# Minibinder swaps against a MobA-like NTP transferase domain

The target was a MobA-like NTP transferase domain-containing protein from Peptostreptococcaceae.

Target sequence: MFNIACIIMASGLSKRMGKNKLLLQFKEKEIFKYVLDAVNLSDISQRIVVSSYDEILDYAEGLKNFKTVKNSENTLGQSKSILLGINNSDICDGFMFLPCDMPFITHSLINDICSFFYQDSKCIAVPRVNTKNSMPTIFPYYLKADLLNISGDVGGREIIRSNPKILRYIDIKNPLLLQDIDTKEDYIKFKNV

Starting minibinder: SREERIRELEREAARYEDMLRALERAMNRYPLGDPVEKALKAIMREVLGARAAVYFELAELRQ

Predicted complex (target, then binder):
Amino acid sequence: MFNIACIIMASGLSKRMGKNKLLLQFKEKEIFKYVLDAVNLSDISQRIVVSSYDEILDYAEGLKNFKTVKNSENTLGQSKSILLGINNSDICDGFMFLPCDMPFITHSLINDICSFFYQDSKCIAVPRVNTKNSMPTIFPYYLKADLLNISGDVGGREIIRSNPKILRYIDIKNPLLLQDIDTKEDYIKFKNV
Amino acid sequence: SREERIRELEREAARYEDMLRALERAMNRYPLGDPVEKALKAIMREVLGARAAVYFELAELRQ
Repeated sequence: MFNIACIIMASGLSKRMGKNKLLLQFKEKEIFKYVLDAVNLSDISQRIVVSSYDEILDYAEGLKNFKTVKNSENTLGQSKSILLGINNSDICDGFMFLPCDMPFITHSLINDICSFFYQDSKCIAVPRVNTKNSMPTIFPYYLKADLLNISGDVGGREIIRSNPKILRYIDIKNPLLLQDIDTKEDYIKFKNV
Repeated sequence: SREERIRELEREAARYEDMLRALERAMNRYPLGDPVEKALKAIMREVLGARAAVYFELAELRQ
């Protein structure tokens, strides 16, 4: 069991897909279920789902050791989800911010990123795909106040940008594992992969 | 004994958790970026590392 608070961000509207893409059927189940099911199988100890959608919250309540947080203002973006998730967590070693639109993520990858974080838990663990930063990112607990003070930020990017000396990168060889579904083109392209 | 070492480490981990909670309360009394907040944050970082080391030793002993 990793003493990590995983904040699953399931509140936002798709900027490019219109209404709630997380509720769209993707292969065998809704997009959001892939991420929640992967976390459910992981070794993460604190599992916080932040969503504006009762369907997502209801599903999470049927899973093991999930805490659900209603975000009634789904137009405020990921920064509100981060604040609500942190404020509903207990003391831990770090915060993982996990988008709910990554249907290919696995519990093994989640556990690998946690293990990487613990190799030097004073540093921010940043996944990288093809030299580009990705999520899920793990921030050490001592950065909690910094994370709570961000405005309009997505996934703590301002803190990453401002603190290059405490970053550690884990290179993810298979870019599919961290592929999100953000546009209709993504949906069509990856539905049959 | 091994059992005595495990209980000792469990008590140490509990003390680190108490320290982290106290450090967080103290940090909250200062604005972000204040010299005192920065000093307390640096201490919290070291305490988190020490607690993680305790948990790694506990995992080894319990295997």

All structures and binding changes here are computational predictions, not experimental observations.

## The face around target Y142 and K122

The first design was K41M/R45E/L48W, all in binder helix 2. All three original residues lay against target Y142, while K41 also formed a salt bridge with target D146, R45 touched target K122 and L48 touched target Y141. Against the parent, here the starting binder, predicted binding gave a large advantage to the parent. The variant could not be placed reliably. Losing a salt bridge and crowding the tyrosines with tryptophan were both plausible causes.

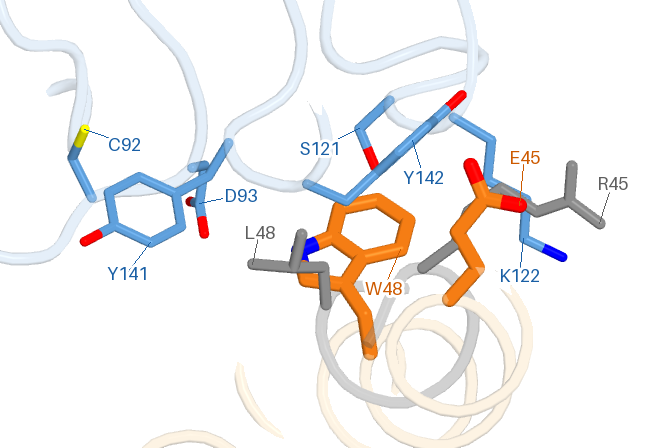
L48W and R45E, overlaid on the parent's pose near target K122, Y141 and Y142, with old side chains gray, new ones orange and target residues blue. In every panel, a dashed line is a polar contact in that particular model; the text goes by what most predictions agree on, which may be fewer bonds.

R21H/R45F replaced two binder arginines. R21, in helix 1, paired with target D90 and rested on target I91, while R45 lay along target K122 and Y142. All told, the variant was predicted to bind much more weakly, and no dependable complex emerged. Histidine is shorter than arginine and mostly neutral, so it probably could not sustain the salt bridge, though the phenylalanine may also have fitted poorly.

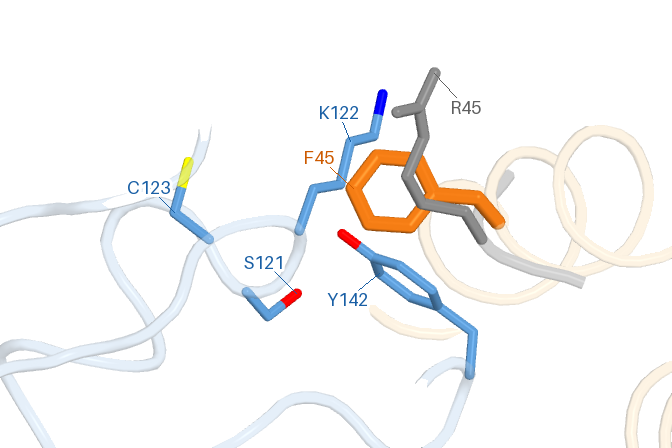
R45F, overlaid on the parent's pose near target S121, K122 and Y142.

E46S/L48T/R51K shortened three side chains in helix 2. Binder E46 had a salt bridge to target K122, and L48 covered target Y141 and Y142. Binder R51 paired with target D93 and hydrogen-bonded to the backbone of target C92. In the prediction, the swaps appeared highly detrimental to binding, and the binder's position became uncertain. Serine cannot replace an acidic partner, threonine is less suited to a helix, and lysine offers fewer hydrogen bonds than arginine. Any of these could have mattered.

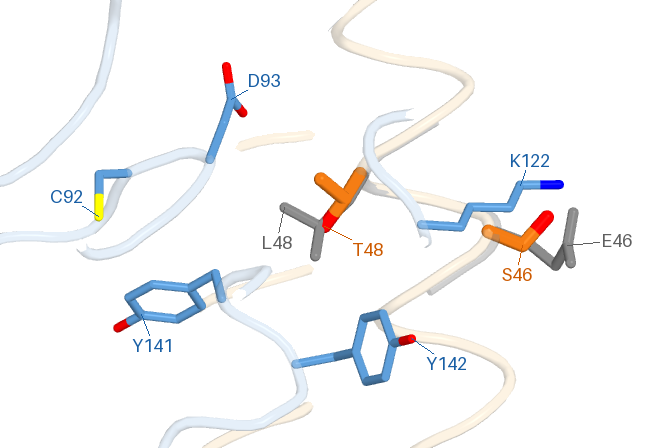
E46S and L48T, overlaid on the parent's pose near target K122, Y141 and Y142.

R21M/L32R/E46Y changed the binder's partners for target D90 and K122, along with loop residue L32, which sat against target A145, D146 and N149. Introduced into this binder, the set was a major setback for predicted binding. There was no trustworthy pose to inspect, but neither methionine nor tyrosine could have kept the original salt bridges, a likely part of the cost.

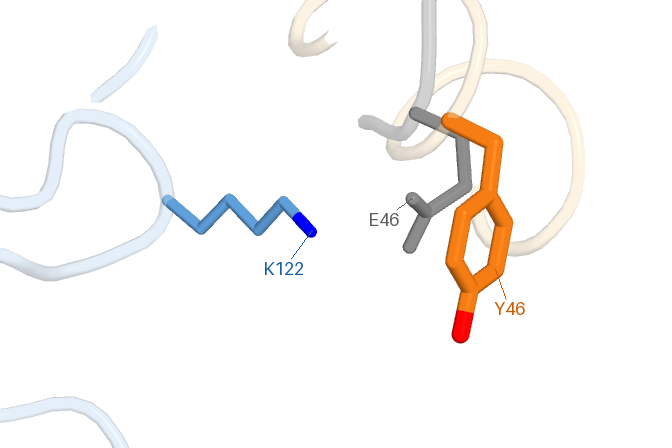
E46Y, overlaid on the parent's pose beside target K122.

R21K/M27R/K41R exchanged the basic residues facing target D90 and D146 and put a charge at binder M27, which only grazed target Y142. Predicted binding versus the parent was much weaker, with the docking unresolved. Positions 21 and 41 both stayed positive, so either their exact side-chain shapes mattered or arginine was poorly accommodated at 27.

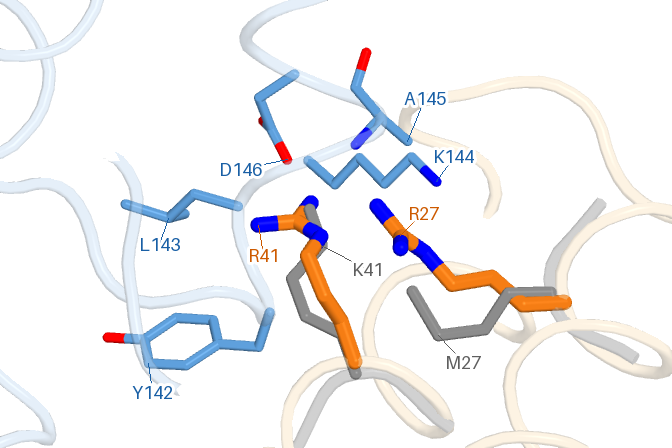
K41R and M27R, overlaid on the parent's pose near target Y142, K144 and D146.

## The binder's loop and helix 1

L20I/L32Y altered two binder leucines, L20 against target I91 and L32 against target A145, D146 and N149. Following these swaps, the binder was predicted to bind about as strongly as before. I20 reached target Y141 as well as I91, and Y32 kept the loop contacts while adding a hydrogen bond to target D146. Binder E37 also no longer sat close to the like charge of that aspartate. These apparent gains brought no clear benefit, and the starting binder remained the parent.

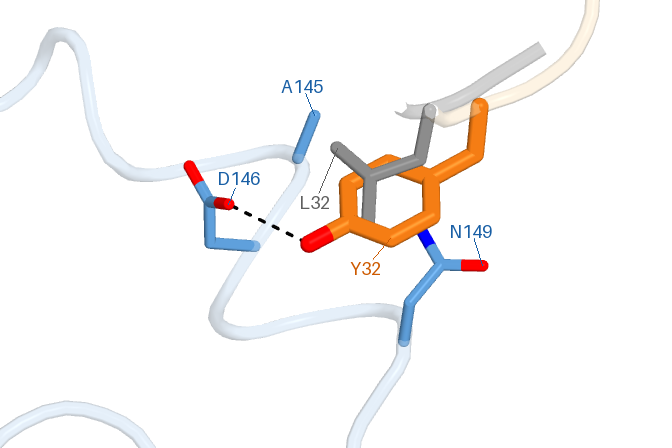
L32Y beside target A145, D146 and N149.

L20I/Y30T/E37H came next. Binder L20 touched target I91, loop residue Y30 had no steady contact, and E37 in helix 2 lay near target D146. Compared with the parent, the predicted advantage went to the variant, which became the new parent. I20 still met target I91, T30 made no lasting contact, and H37 just brushed target A145. Removing an acid beside an acid may have helped. However, that close approach had also vanished in L20I/L32Y without a net gain, so the contacts did not settle the cause.

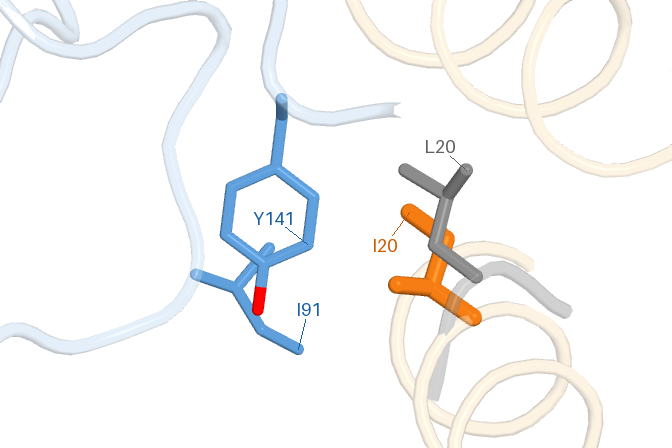
L20I near target I91 and Y141.

In E24S/R45E, the helix 1 residue was one that leaned on target Y141 and K144, with a hydrogen bond to the first and a salt bridge to the second. Binder R45 rested on target K122 and Y142. Overall, this variant was expected to bind far more weakly. It adopted a different pose, in which S24 hydrogen-bonded to the backbone of target Y142 and E45 took over the bonds to target Y141 and K144 while touching target I91. This suggested that the site attracts a carboxylate, and that supplying it from the other helix disrupted the original fit.

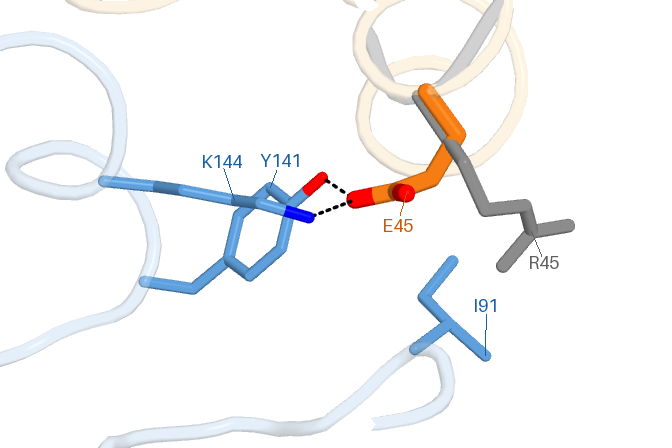
R45E near target I91, Y141 and K144, with the old binder overlaid on the new pose.

## Target D93 and the neighbouring tyrosines

A52V/L58I lay toward the end of helix 2, where binder A52 scarcely reached target D93 and L58 had no stable contact. The pair appeared strongly beneficial to predicted binding and was carried forward. V52 nestled against target D93 and Y118, and binder F56 now met Y118 too, while I58 made no steady contact. Valine's two extra methyl groups plausibly filled a gap and extended the nonpolar interface, though an indirect contribution from I58 could not be excluded.

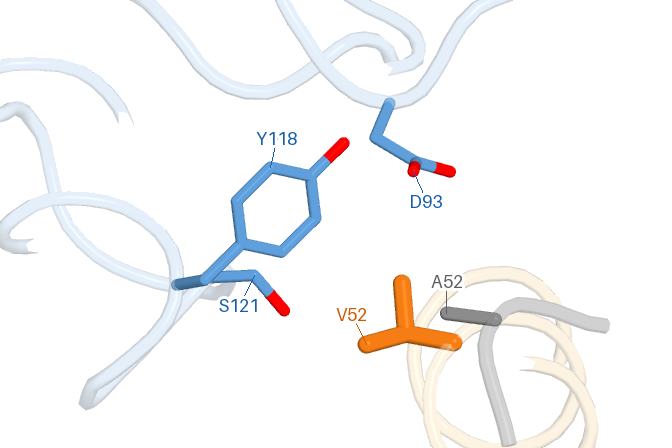
A52V near target D93, Y118 and S121.

E24D/M27R/M44R shortened the binder acid that engaged target Y141 and K144. It also replaced two methionines, M27 at the fringe of target Y142 and M44 directly against it. For this binder, the combination was a severe predicted setback, and no credible bound arrangement was found. Two new positive charges beside the tyrosine may have spoiled a snug, largely nonpolar fit.

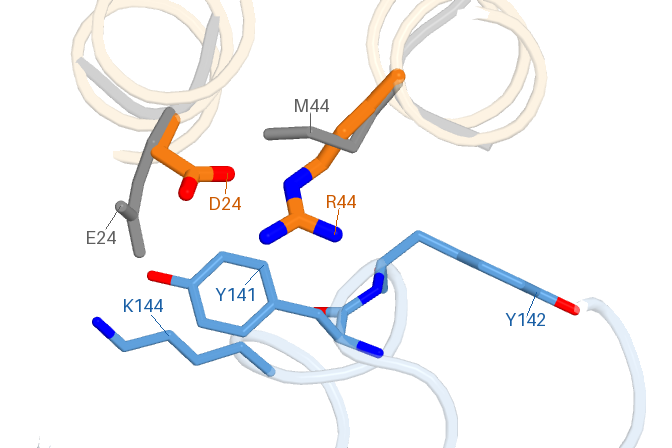
M44R and E24D, overlaid on the parent's pose near target Y141, Y142 and K144.

L32V/L48W shrank the loop residue on target A145, D146 and N149 and enlarged the helix 2 residue on target Y141 and Y142. Relative to the parent, modelled binding was far weaker, and the placement was unreliable. Both designs containing W48 had now fared this way, consistent with too little room for tryptophan, although valine may also have fallen short of the loop's contacts.

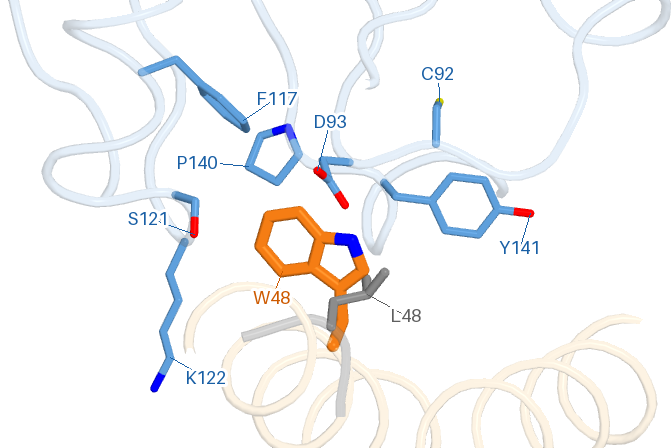
L48W near target C92, D93, S121 and Y141.

E24D/D34H/L48N involved binder E24, the partner of target Y141 and K144, loop residue D34, which had no steady contact, and L48 on the two target tyrosines. After these swaps, the binder was predicted to bind more strongly, and it became the parent. D24 kept both the hydrogen bond and the salt bridge, and H34 formed no lasting contact. N48 stayed against target Y141 and added a hydrogen bond to the backbone of target Y142, while binder M44 gained contact with Y141.

Asparagine is close to leucine in size but can satisfy a backbone polar group, which may explain the gain, though no swap was tested alone. The tolerance of D24 here also pointed to the arginines as the likelier problem in E24D/M27R/M44R.

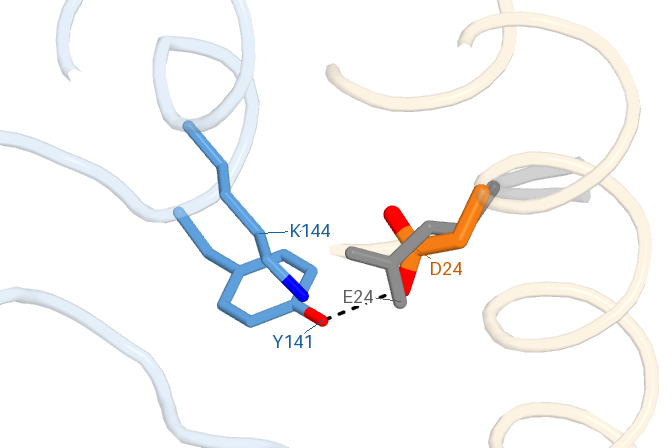
E24D beside target Y141 and K144.

## Helix 2 across target Y141, Y142 and Y118

M44Q/V52K put polar side chains in place of binder M44, on target Y141 and Y142, and binder V52, on target D93 and Y118. In predicted binding, the parent held a wide advantage. Q44 touched only Y141, and K52 stayed against target D93 and hydrogen-bonded to target S121 but left Y118. Binder F56 lost Y118 as well. N48 gave up both tyrosines for a hydrogen bond to the backbone of target C92, and binder R51 picked up target I91. The new contacts apparently could not repay the lost packing on the aromatic rings.

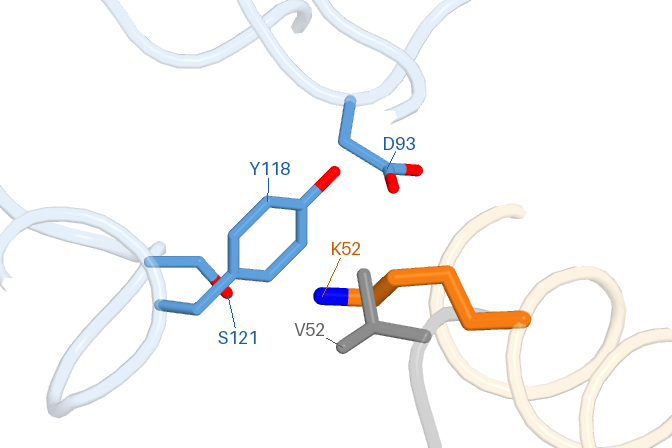
V52K near target D93, Y118 and S121.

M44A/F56N trimmed the binder's methionine on target Y141 and Y142 and its phenylalanine on target Y118. Taken together, the swaps gave a variant predicted to bind much more weakly. A44 hardly reached Y142, N56 had no steady contact, and binder N48 lost its backbone hydrogen bond. Nonpolar bulk probably mattered at one or both sites, and M44 may also have helped hold N48 in position.

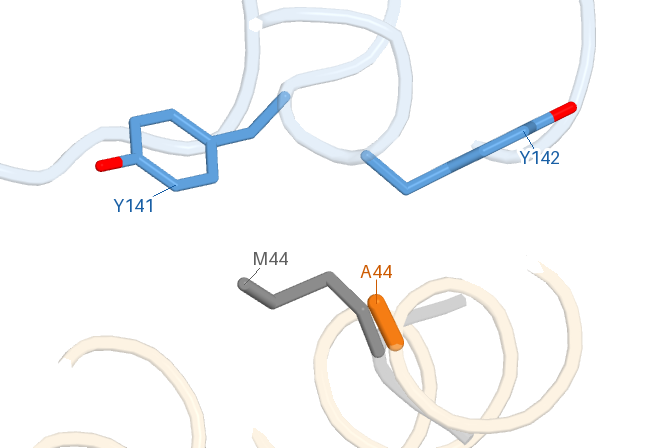
M44A beside target Y141 and Y142.

I20L/N48L/V52H restored two starting leucines and put histidine at 52. In the parent, I20 touched target I91 and Y141, N48 lay on Y141 and bonded to the target Y142 backbone, and V52 met target D93 and Y118. The set appeared very detrimental to computed binding. L20 touched only I91, and L48 covered both tyrosines without the hydrogen bond. H52 reached Y118 but not D93, and binder F56 lost its contact. As with lysine, a larger residue at 52 seemed to displace F56, although the reversions may have shared the cost.

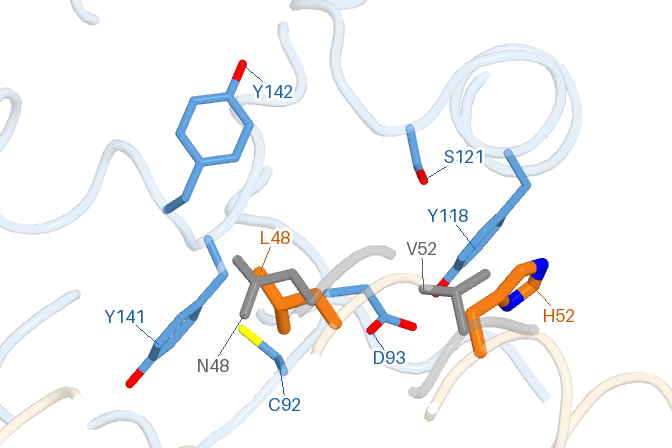
N48L and V52H near target D93, Y118, Y141 and Y142.

M27A/R45V shortened binder M27, which skimmed target Y142, and binder R45, which lay on Y142 and target K122 despite sharing the lysine's charge. In this binder, the swaps were a large setback for predicted binding and left no convincing pose. Any relief of repulsion was insufficient. Arginine's long side chain may have supplied packing that valine could not, or M27 may have supported the binder's own fold.

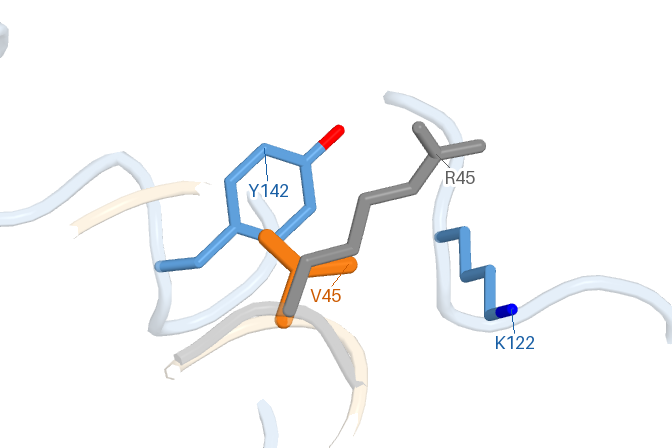
R45V, overlaid on the parent's pose near target K122 and Y142.

M27L/M44E replaced the binder methionine at the edge of target Y142 and the one spanning target Y141 and Y142. Against the parent, expected binding was much weaker, and the complex could not be modelled with certainty. Leucine was the milder change, so the likelier cause was a charged glutamate pressed against the aromatic rings.

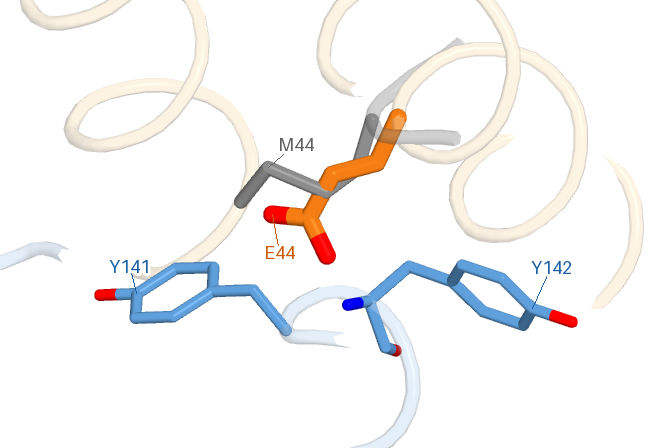
M44E beside target Y141 and Y142.

## What the target's surface favors

The best design carried L20I/E24D/Y30T/D34H/E37H/L48N/A52V/L58I. It had a confidently modelled interface and was predicted to bind far better than the starting binder.

Final sequence: SREERIRELEREAARYEDMIRALDRAMNRTPLGHPVHKALKAIMREVNGARVAVYFEIAELRQ

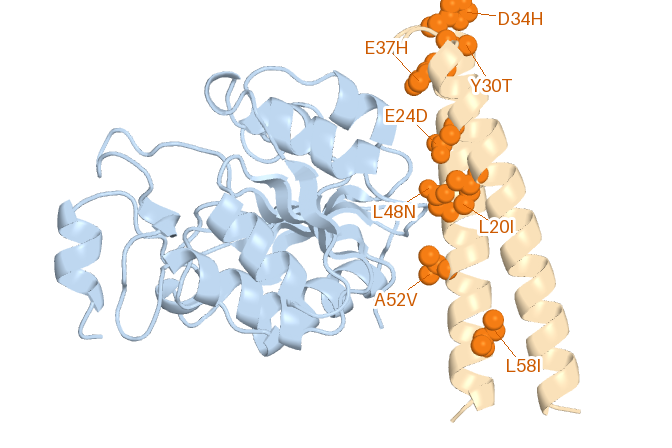
The final complex, with the target pale blue, the binder pale orange and side chains that differ from the start shown as orange spheres.

The predictions favored close packing on three target tyrosines. At Y141 and Y142, that meant methionine at binder position 44 and a medium-sized residue at 48, preferably an asparagine able to bond to the backbone. At Y118, it meant compact valine at 52 with phenylalanine at 56. Binder E17, I20 and R21 covered target I91, and the loop accepted leucine or tyrosine at 32.

Around this core, the favored designs kept complementary charges: binder R21 for target D90, an acid at 24 for target K144, K41 for target D146, E46 for target K122 and R51 for target D93. They also retained binder M27 and R45, as every design replacing either fared much worse.

The predictions argued against shrinking position 44 or making it polar, placing tryptophan at 48, putting large polar residues at 52, or giving up the salt bridges. Because every design combined swaps, these preferences for individual positions remain inferences.